Reading Mutations in a Minibinder for a SWIM-Type Domain Protein

The target is a SWIM-type domain-containing protein from Methanomicrobiales.

Target sequence: MDVTGFFTRLQEEGELTPFLRDEIIRIFGDRGRKALKALDERRVKKYRDFFVVVGTSDEYIVEDEFCSCPVYLYRGGGCWHVLAVKIAALTGDFEEYDLWYQDSWNAGSPADKQYLS

Starting minibinder sequence: NSPSIYYAMLNKMDKSGKVERERVLLREKDSLEEQINKVREMARKLGIDIEKELKKVKSKEELYDYIEKLAKELKKDPDINLVMLKVEPKNE

Predicted complex (target, then binder):
Amino acid sequence: MDVTGFFTRLQEEGELTPFLRDEIIRIFGDRGRKALKALDERRVKKYRDFFVVVGTSDEYIVEDEFCSCPVYLYRGGGCWHVLAVKIAALTGDFEEYDLWYQDSWNAGSPADKQYLS
Amino acid sequence: NSPSIYYAMLNKMDKSGKVERERVLLREKDSLEEQINKVREMARKLGIDIEKELKKVKSKEELYDYIEKLAKELKKDPDINLVMLKVEPKNE
Repeated sequence: MDVTGFFTRLQEEGELTPFLRDEIIRIFGDRGRKALKALDERRVKKYRDFFVVVGTSDEYIVEDEFCSCPVYLYRGGGCWHVLAVKIAALTGDFEEYDLWYQDSWNAGSPADKQYLS
Repeated sequence: NSPSIYYAMLNKMDKSGKVERERVLLREKDSLEEQINKVREMARKLGIDIEKELKKVKSKEELYDYIEKLAKELKKDPDINLVMLKVEPKNE
């Protein structure tokens, strides 16, 4: 199925079935594999302001079709973080926090390390 | 190596709990005036008046310092939040 059909189907089902996992890999390739791995590892988080995806050494802000990662900001797209969030938003595979992202820095969030580098 | 990008997002929660947000990308290729205009528009759309302080900004470095200062000042209002990140491409 195409990208639009995939997300329509995912929204209708509300969860990742084995079939839909296979479709993610078929449609999105390596980005799909990375997105699924991040979802399985509970690396998608939702704050009051936006989603955050935890990478290996950094965290990235995701909001709608935007990501703060270098791939998105310099190439205009093609990162797996937006894909992971789009899936998570339809399946509920995220950890939710009722606070502003900036306030999570008192809990040692890695994102605060990027403001002055 | 690509030049750095600054990303800023201003969030304002209304009484119903709905969050309104505006974001800007401040690219190194943008002039100081272009960056100031982007920040002014971000704040204006959410009803936050920063014109007096923006008039004092004379460099991009001062603009970024002001945005960080503004983020700290806005924490006095629990319904407003300003985040700024510096984004650098990774070299291989």

All structures here are computed rather than measured, so read every effect on binding as a prediction.

Step 1. Binder N11 lies in the first strand, with no contacts to inspect because the starting design has no reliably modelled placement on the target. Where does the N11->S variant land relative to the start?

Result: Far above it in predicted binding. S11 rests against target W100, and the smaller side chain may leave room for that bulky ring. The mutation is carried forward.

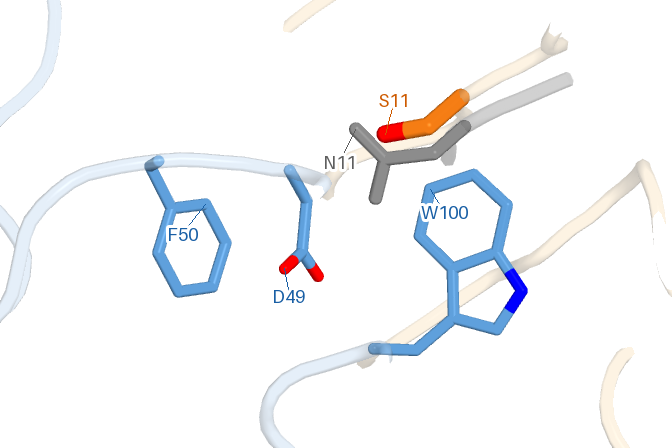
N11->S near target D49, F50 and W100, with the old side chain gray, the new one orange and target residues blue. Dashes in these pictures mark polar contacts in a single prediction; the text counts only contacts that most of the models share.

Step 2. Binder M13, in the first strand, touches target R48 and W100; R23, in the second, salt-bridges target E63 and leans on F66. Are M13->E and R23->M together good or bad for binding?

Result: Bad, the prediction says. E13 pairs with target R48 but leaves W100, while M23 keeps only target F66. The new charge pair apparently cannot repay those losses, and neither mutation is kept.

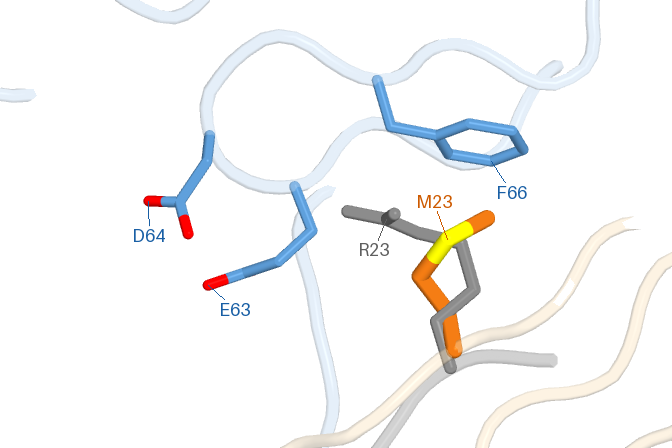
R23->M beside target E63, D64 and F66.

Step 3. Binder V87, in the third strand, sits against target L73. If built, would V87->P beat the best design so far?

Result: Probably not; it is predicted to fall far short. P87 makes no stable contact, and binder K90 loses its salt bridge to target D58. Proline lacks a backbone amide hydrogen and likely distorts the strand.

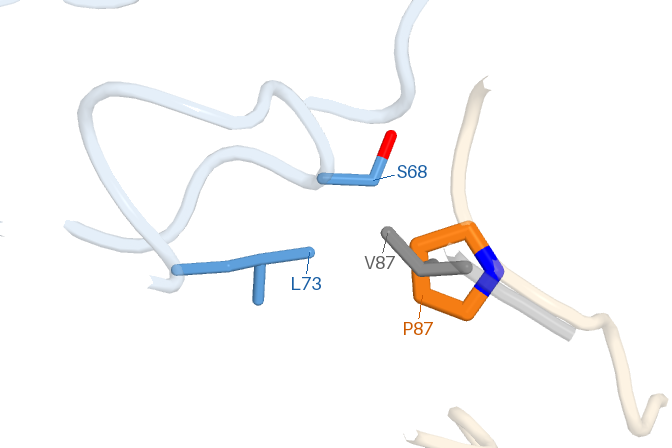
V87->P beside target S68 and L73.

Step 4. The backbone of binder loop residue P78 hydrogen-bonds to target W100, while third-strand N81 touches that ring and hydrogen-bonds to target Q102. Should P78->V and N81->V go into affinity maturation?

Result: No; they are expected to undermine binding. V78 preserves the backbone bond, but V81 only rests against target W100 and Q102. Losing asparagine's polar amide may be the cost.

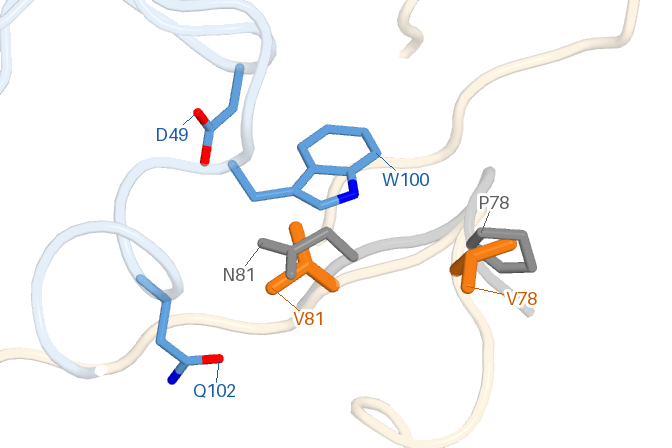
N81->V and P78->V near target D49, W100 and Q102.

Step 5. Binder E68, in the third helix, meets target L116, and loop residue E88 grazes target P70 and Y74. With E68->K and E88->K, is binding increased, decreased or unchanged?

Result: About unchanged, as modelled. Neither lysine holds a contact, suggesting that these glutamates contribute little. Ties, like losses, are not carried forward.

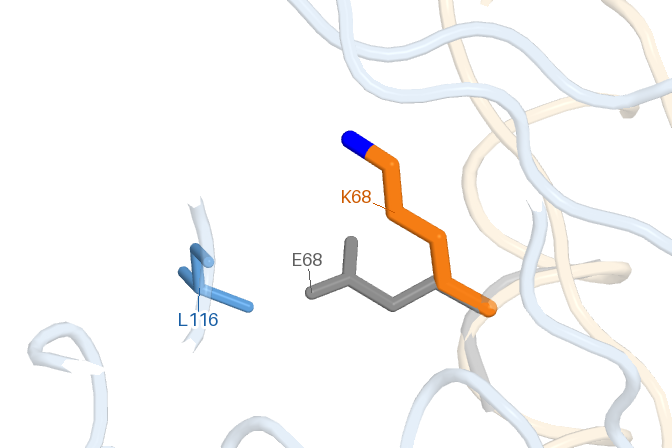
E68->K beside target L116.

Step 6. Binder R23 engages target E63 and F66, and third-strand L85 nestles among target I61, W105 and Y115. Where does R23->G with L85->F land relative to the best design so far?

Result: Far below it in predicted binding. G23 loses both partners, while F85 keeps target I61 but otherwise shifts to F50 and Y101. Either the missing arginine or crowding by the ring could be responsible.

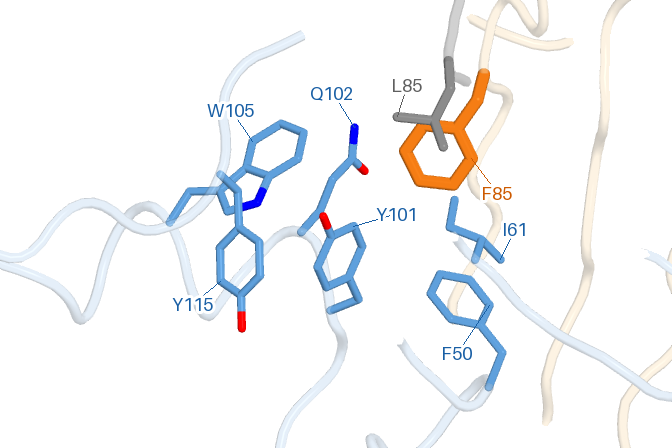
L85->F among target F50, I61, Y101, W105 and Y115.

Step 7. Binder M9, in the first strand, contacts target F50 and E63; L25, in the second, covers target F66. Good or bad for binding: M9->R with L25->K?

Result: Very bad, by prediction. The binder no longer has a credible placement, perhaps because charges now occupy two sites that offered nonpolar surface to aromatic rings.

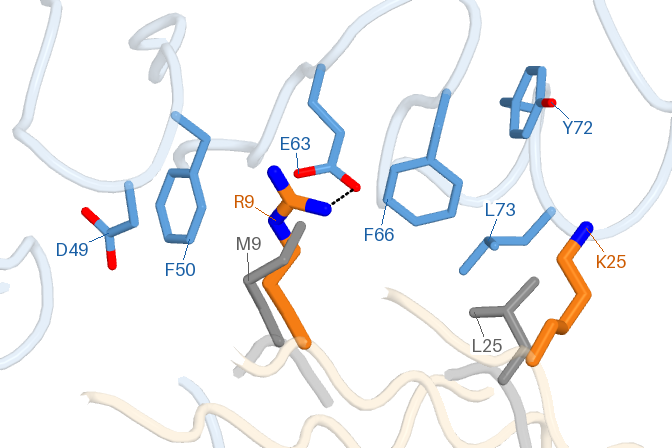
M9->R and L25->K near target F50, E63, F66 and L73.

Step 8. Binder loop residue R27 only brushes target L73. Would an R27->A variant outdo the best design so far?

Result: Probably not; their computed binding is about even. A27 has no lasting contact, and binder I5 slips off target L73. The arginine seems dispensable, though it stays.

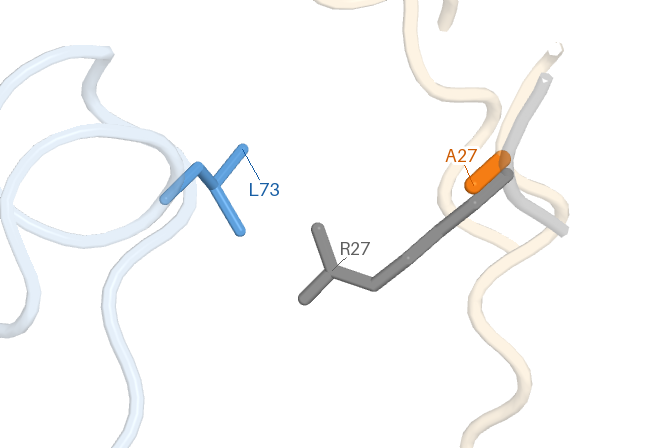
R27->A beside target L73.

Step 9. Binder I5, in the first strand, touches target L73 and Y74, and binder V87 shares that leucine. Do I5->V and V87->M belong in affinity maturation?

Result: Optional; predicted binding seems unaffected, and they are left out. V5 gives up target Y74, while M87 reaches target F66 and S68 as well as L73. The gain and loss may cancel.

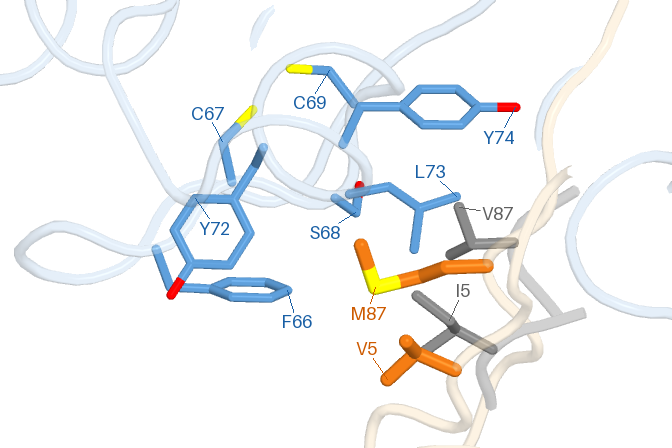
V87->M and I5->V near target F66, S68, L73 and Y74.

Step 10. Binder N81 meets target W100 and hydrogen-bonds to Q102, while V87 lies on target L73. Do N81->M and V87->H increase binding, decrease it or leave it unchanged?

Result: They decrease modelled binding. M81 retains target W100 but loses the hydrogen bond, and H87 spreads over target P70, L73 and Y74. The missing amide, or a polar ring on that largely nonpolar patch, may outweigh the wider reach.

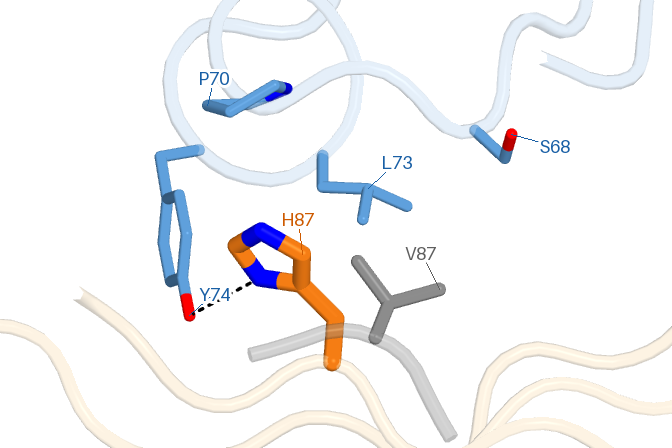
V87->H near target P70, L73 and Y74.

Step 11. Binder I5 adjoins target L73 and Y74, and N81 engages target W100 and Q102. Where does I5->V with N81->L stand against the best design so far?

Result: Far below it, with no dependable bound arrangement predicted. Since I5->V is tolerated in step 9, albeit with another partner, suspicion falls on L81, which resembles asparagine in shape but cannot make its side-chain hydrogen bonds.

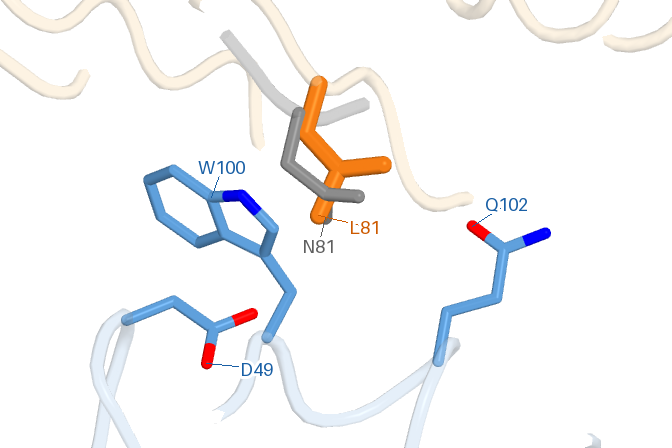
N81->L near target D49, W100 and Q102.

Step 12. Binder R23 pairs with target E63 and touches F66; K75, in the third helix, salt-bridges target D103. Is R23->K with K75->Y good or bad for binding?

Result: Very bad in the computed comparison. K23 keeps both contacts and Y75 hydrogen-bonds to target D103, but binder Y7 loses its hydrogen bond to target E63. The lost charge at binder position 75 may matter, though these modest shifts hardly explain so large a drop.

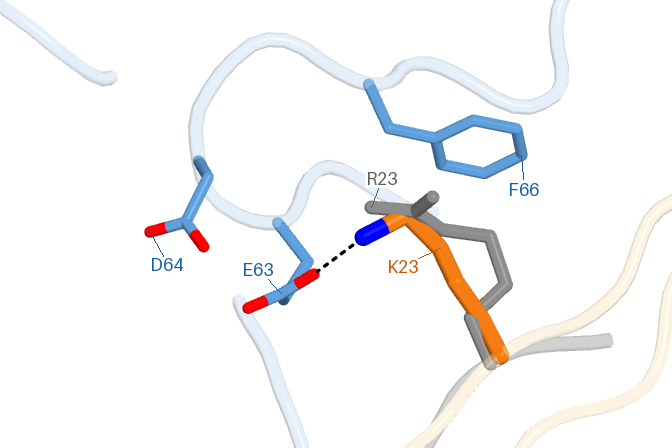
R23->K beside target E63, D64 and F66.

Step 13. In the binder's second strand, V19 touches target W100 and R23 holds target E63 and F66. Would V19->I with R23->M bind better than the best design so far?

Result: Probably not; it is expected to trail by a wide margin. I19 adds target R48, but binder M13 leaves target W100 and M23 cannot form the salt bridge. Step 2 shares both losses, making them plausible causes.

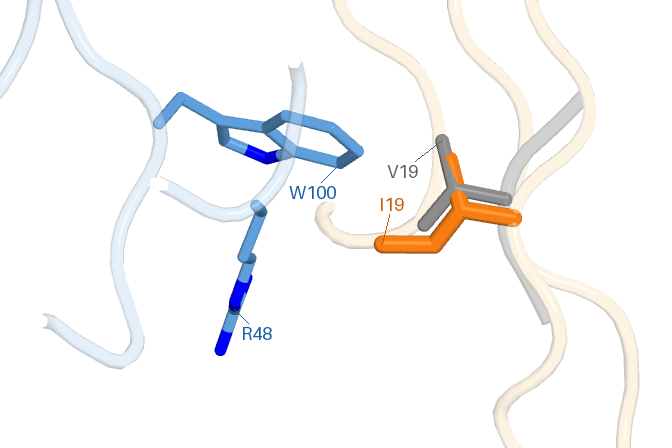
V19->I beside target R48 and W100.

Step 14. Binder M9 lies against target F50 and E63, and third-strand V83 against target F50, Q102 and W105. Should M9->R and V83->F advance to affinity maturation?

Result: No; they weaken predicted binding. R9 salt-bridges target E63 and F83 adds target I61, yet binder Y7 and L85 lose their respective links to those residues, so the larger side chains may simply displace neighbours. Because R9 permits a bound arrangement here, L25->K likely contributes to the collapse in step 7.

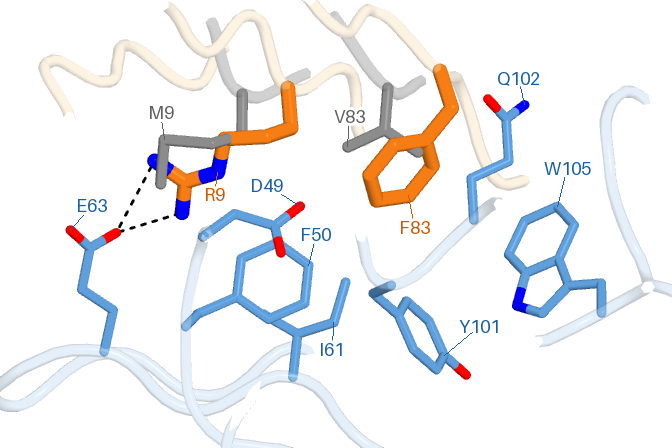
V83->F and M9->R near target F50, I61, E63 and W105.

Step 15. Binder loop residue S4 skims target Y74, and M9 contacts target F50 and E63. How would you classify binding after S4->P and M9->I: increased, decreased or unchanged?

Result: Increased, according to the prediction, and both are carried forward. Their own contacts stay the same, but binder I5 gains a backbone hydrogen bond to target Y74, and binder R21 a salt bridge to target D64. Proline may steady the loop, and branched isoleucine may suit the strand; their effects cannot be separated.

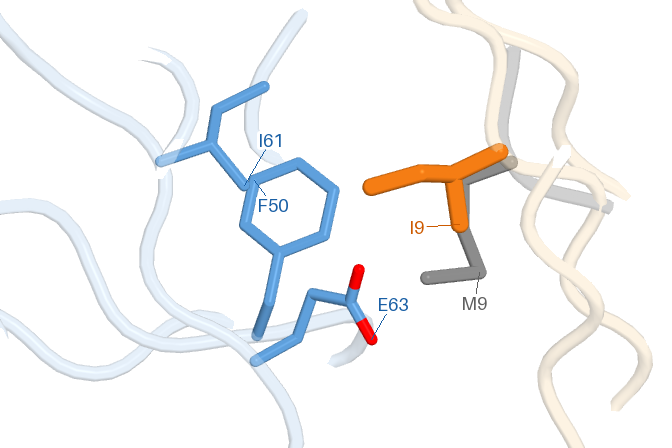
M9->I near target F50, I61 and E63.

Step 16. Binder loop residue S2 touches target Y74, and helical E68 touches target L116. Where does S2->L with E68->V land relative to the best design so far?

Result: Above it in predicted binding, so both are kept. L2 lies on target Y74, plausibly giving the ring more nonpolar surface. V68 only grazes target L116, but binder M84 gains a backbone-to-backbone hydrogen bond with target S117. Either mutation could supply the benefit.

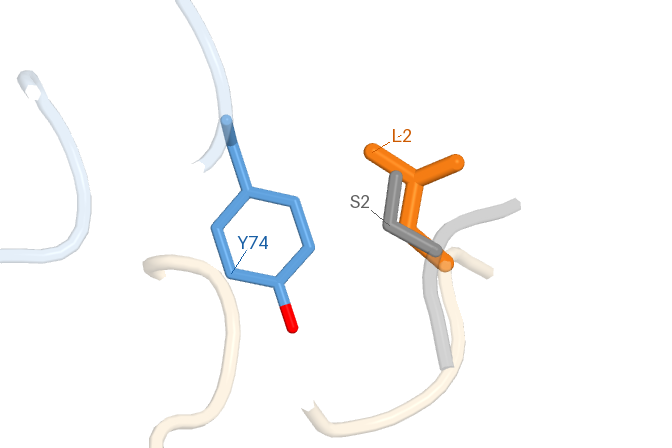
S2->L beside target Y74.

Step 17. Binder I9 now contacts target F50, I61 and E63. Second-strand R21 hydrogen-bonds to the target's D49 backbone, touches its E63 and salt-bridges its D64. Good or bad for binding: I9->V with R21->K?

Result: Bad, as modelled. V9 reaches only target F50, and K21 moves its salt bridge to target E63. The shorter side chains may span this surface less well.

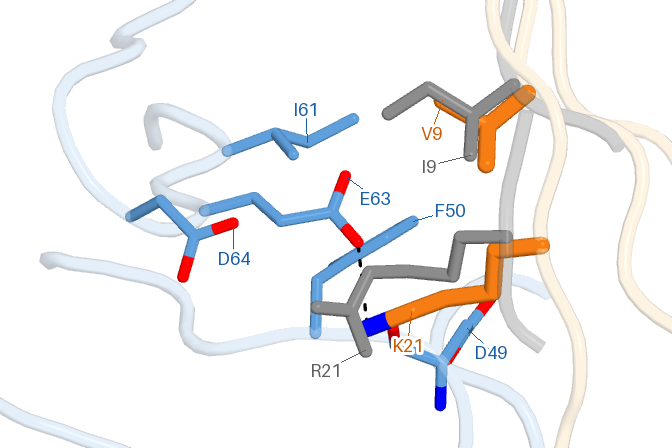
R21->K and I9->V near target D49, F50, I61, E63 and D64.

Step 18. Binder R23 still engages target E63 and F66, while E88 lightly touches target P70 and Y74. If made, would R23->A with E88->R surpass the best design so far?

Result: Probably not; its predicted binding is far weaker. A23 makes no stable contact, and R88 remains peripheral. Since a positive charge at binder position 88 is tolerated in step 5, losing R23 is the likelier cause.

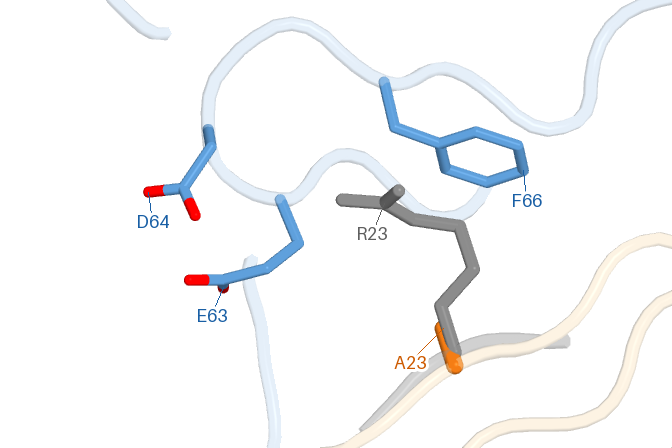
R23->A beside target E63, D64 and F66.

Step 19. Binder Y7, in the first strand, hydrogen-bonds to target E63 and touches F66, S68 and L73. Third-strand M84 pairs its backbone with target L116 and S117. Should Y7->M and M84->K enter affinity maturation?

Result: No; they are predicted to undermine binding severely. M7 keeps only target F66 and S68, and K84 merely brushes target Y115 and L116. Losing the tyrosine's contacts and the backbone pairing probably loosens two regions at once.

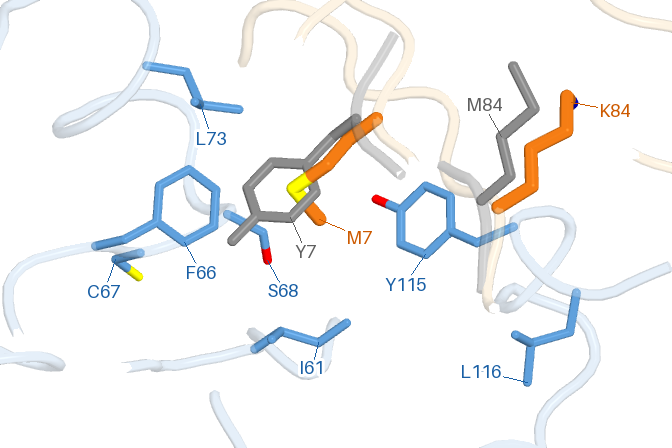
Y7->M and M84->K near target F66, S68, L73, Y115 and L116.

The best design overall combines S2->L, S4->P, M9->I, N11->S and E68->V, and is predicted to bind far better than the start.

Final sequence: NLPPIYYAILSKMDKSGKVERERVLLREKDSLEEQINKVREMARKLGIDIEKELKKVKSKEELYDYIVKLAKELKKDPDINLVMLKVEPKNE

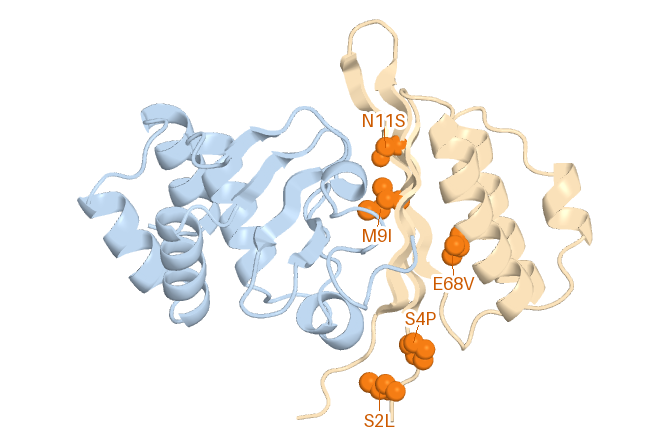
The final complex, with the target pale blue, the binder pale orange and side chains that differ from the start as orange spheres.

Against this target, the predictions favor a largely nonpolar sheet with a few well-placed polar groups. Target W100 suits a small serine at binder position 11, with M13 and V19 also against the ring. Binder I9, V83 and L85 cover the patch around target F50 and I61, while Y7 and L25 cover target F66, and L2, I5 and V87 meet the patch at target L73 and Y74.

For polar contacts, the predictions favor arginines at binder positions 21 and 23 facing target D64 and E63, a hydrogen-bonding asparagine at 81, and lysine at 75 opposite target D103. They also favor an intact third strand, whose M84 and K86 backbones pair with the target's tail. Most of these preferences are inferred from paired mutations, and binder positions 27 and 88 appear permissive. The changes to avoid are proline at binder position 87, replacement of R23, nonpolar substitutes for N81, and charges at the nonpolar positions 9, 13, 25 and 84.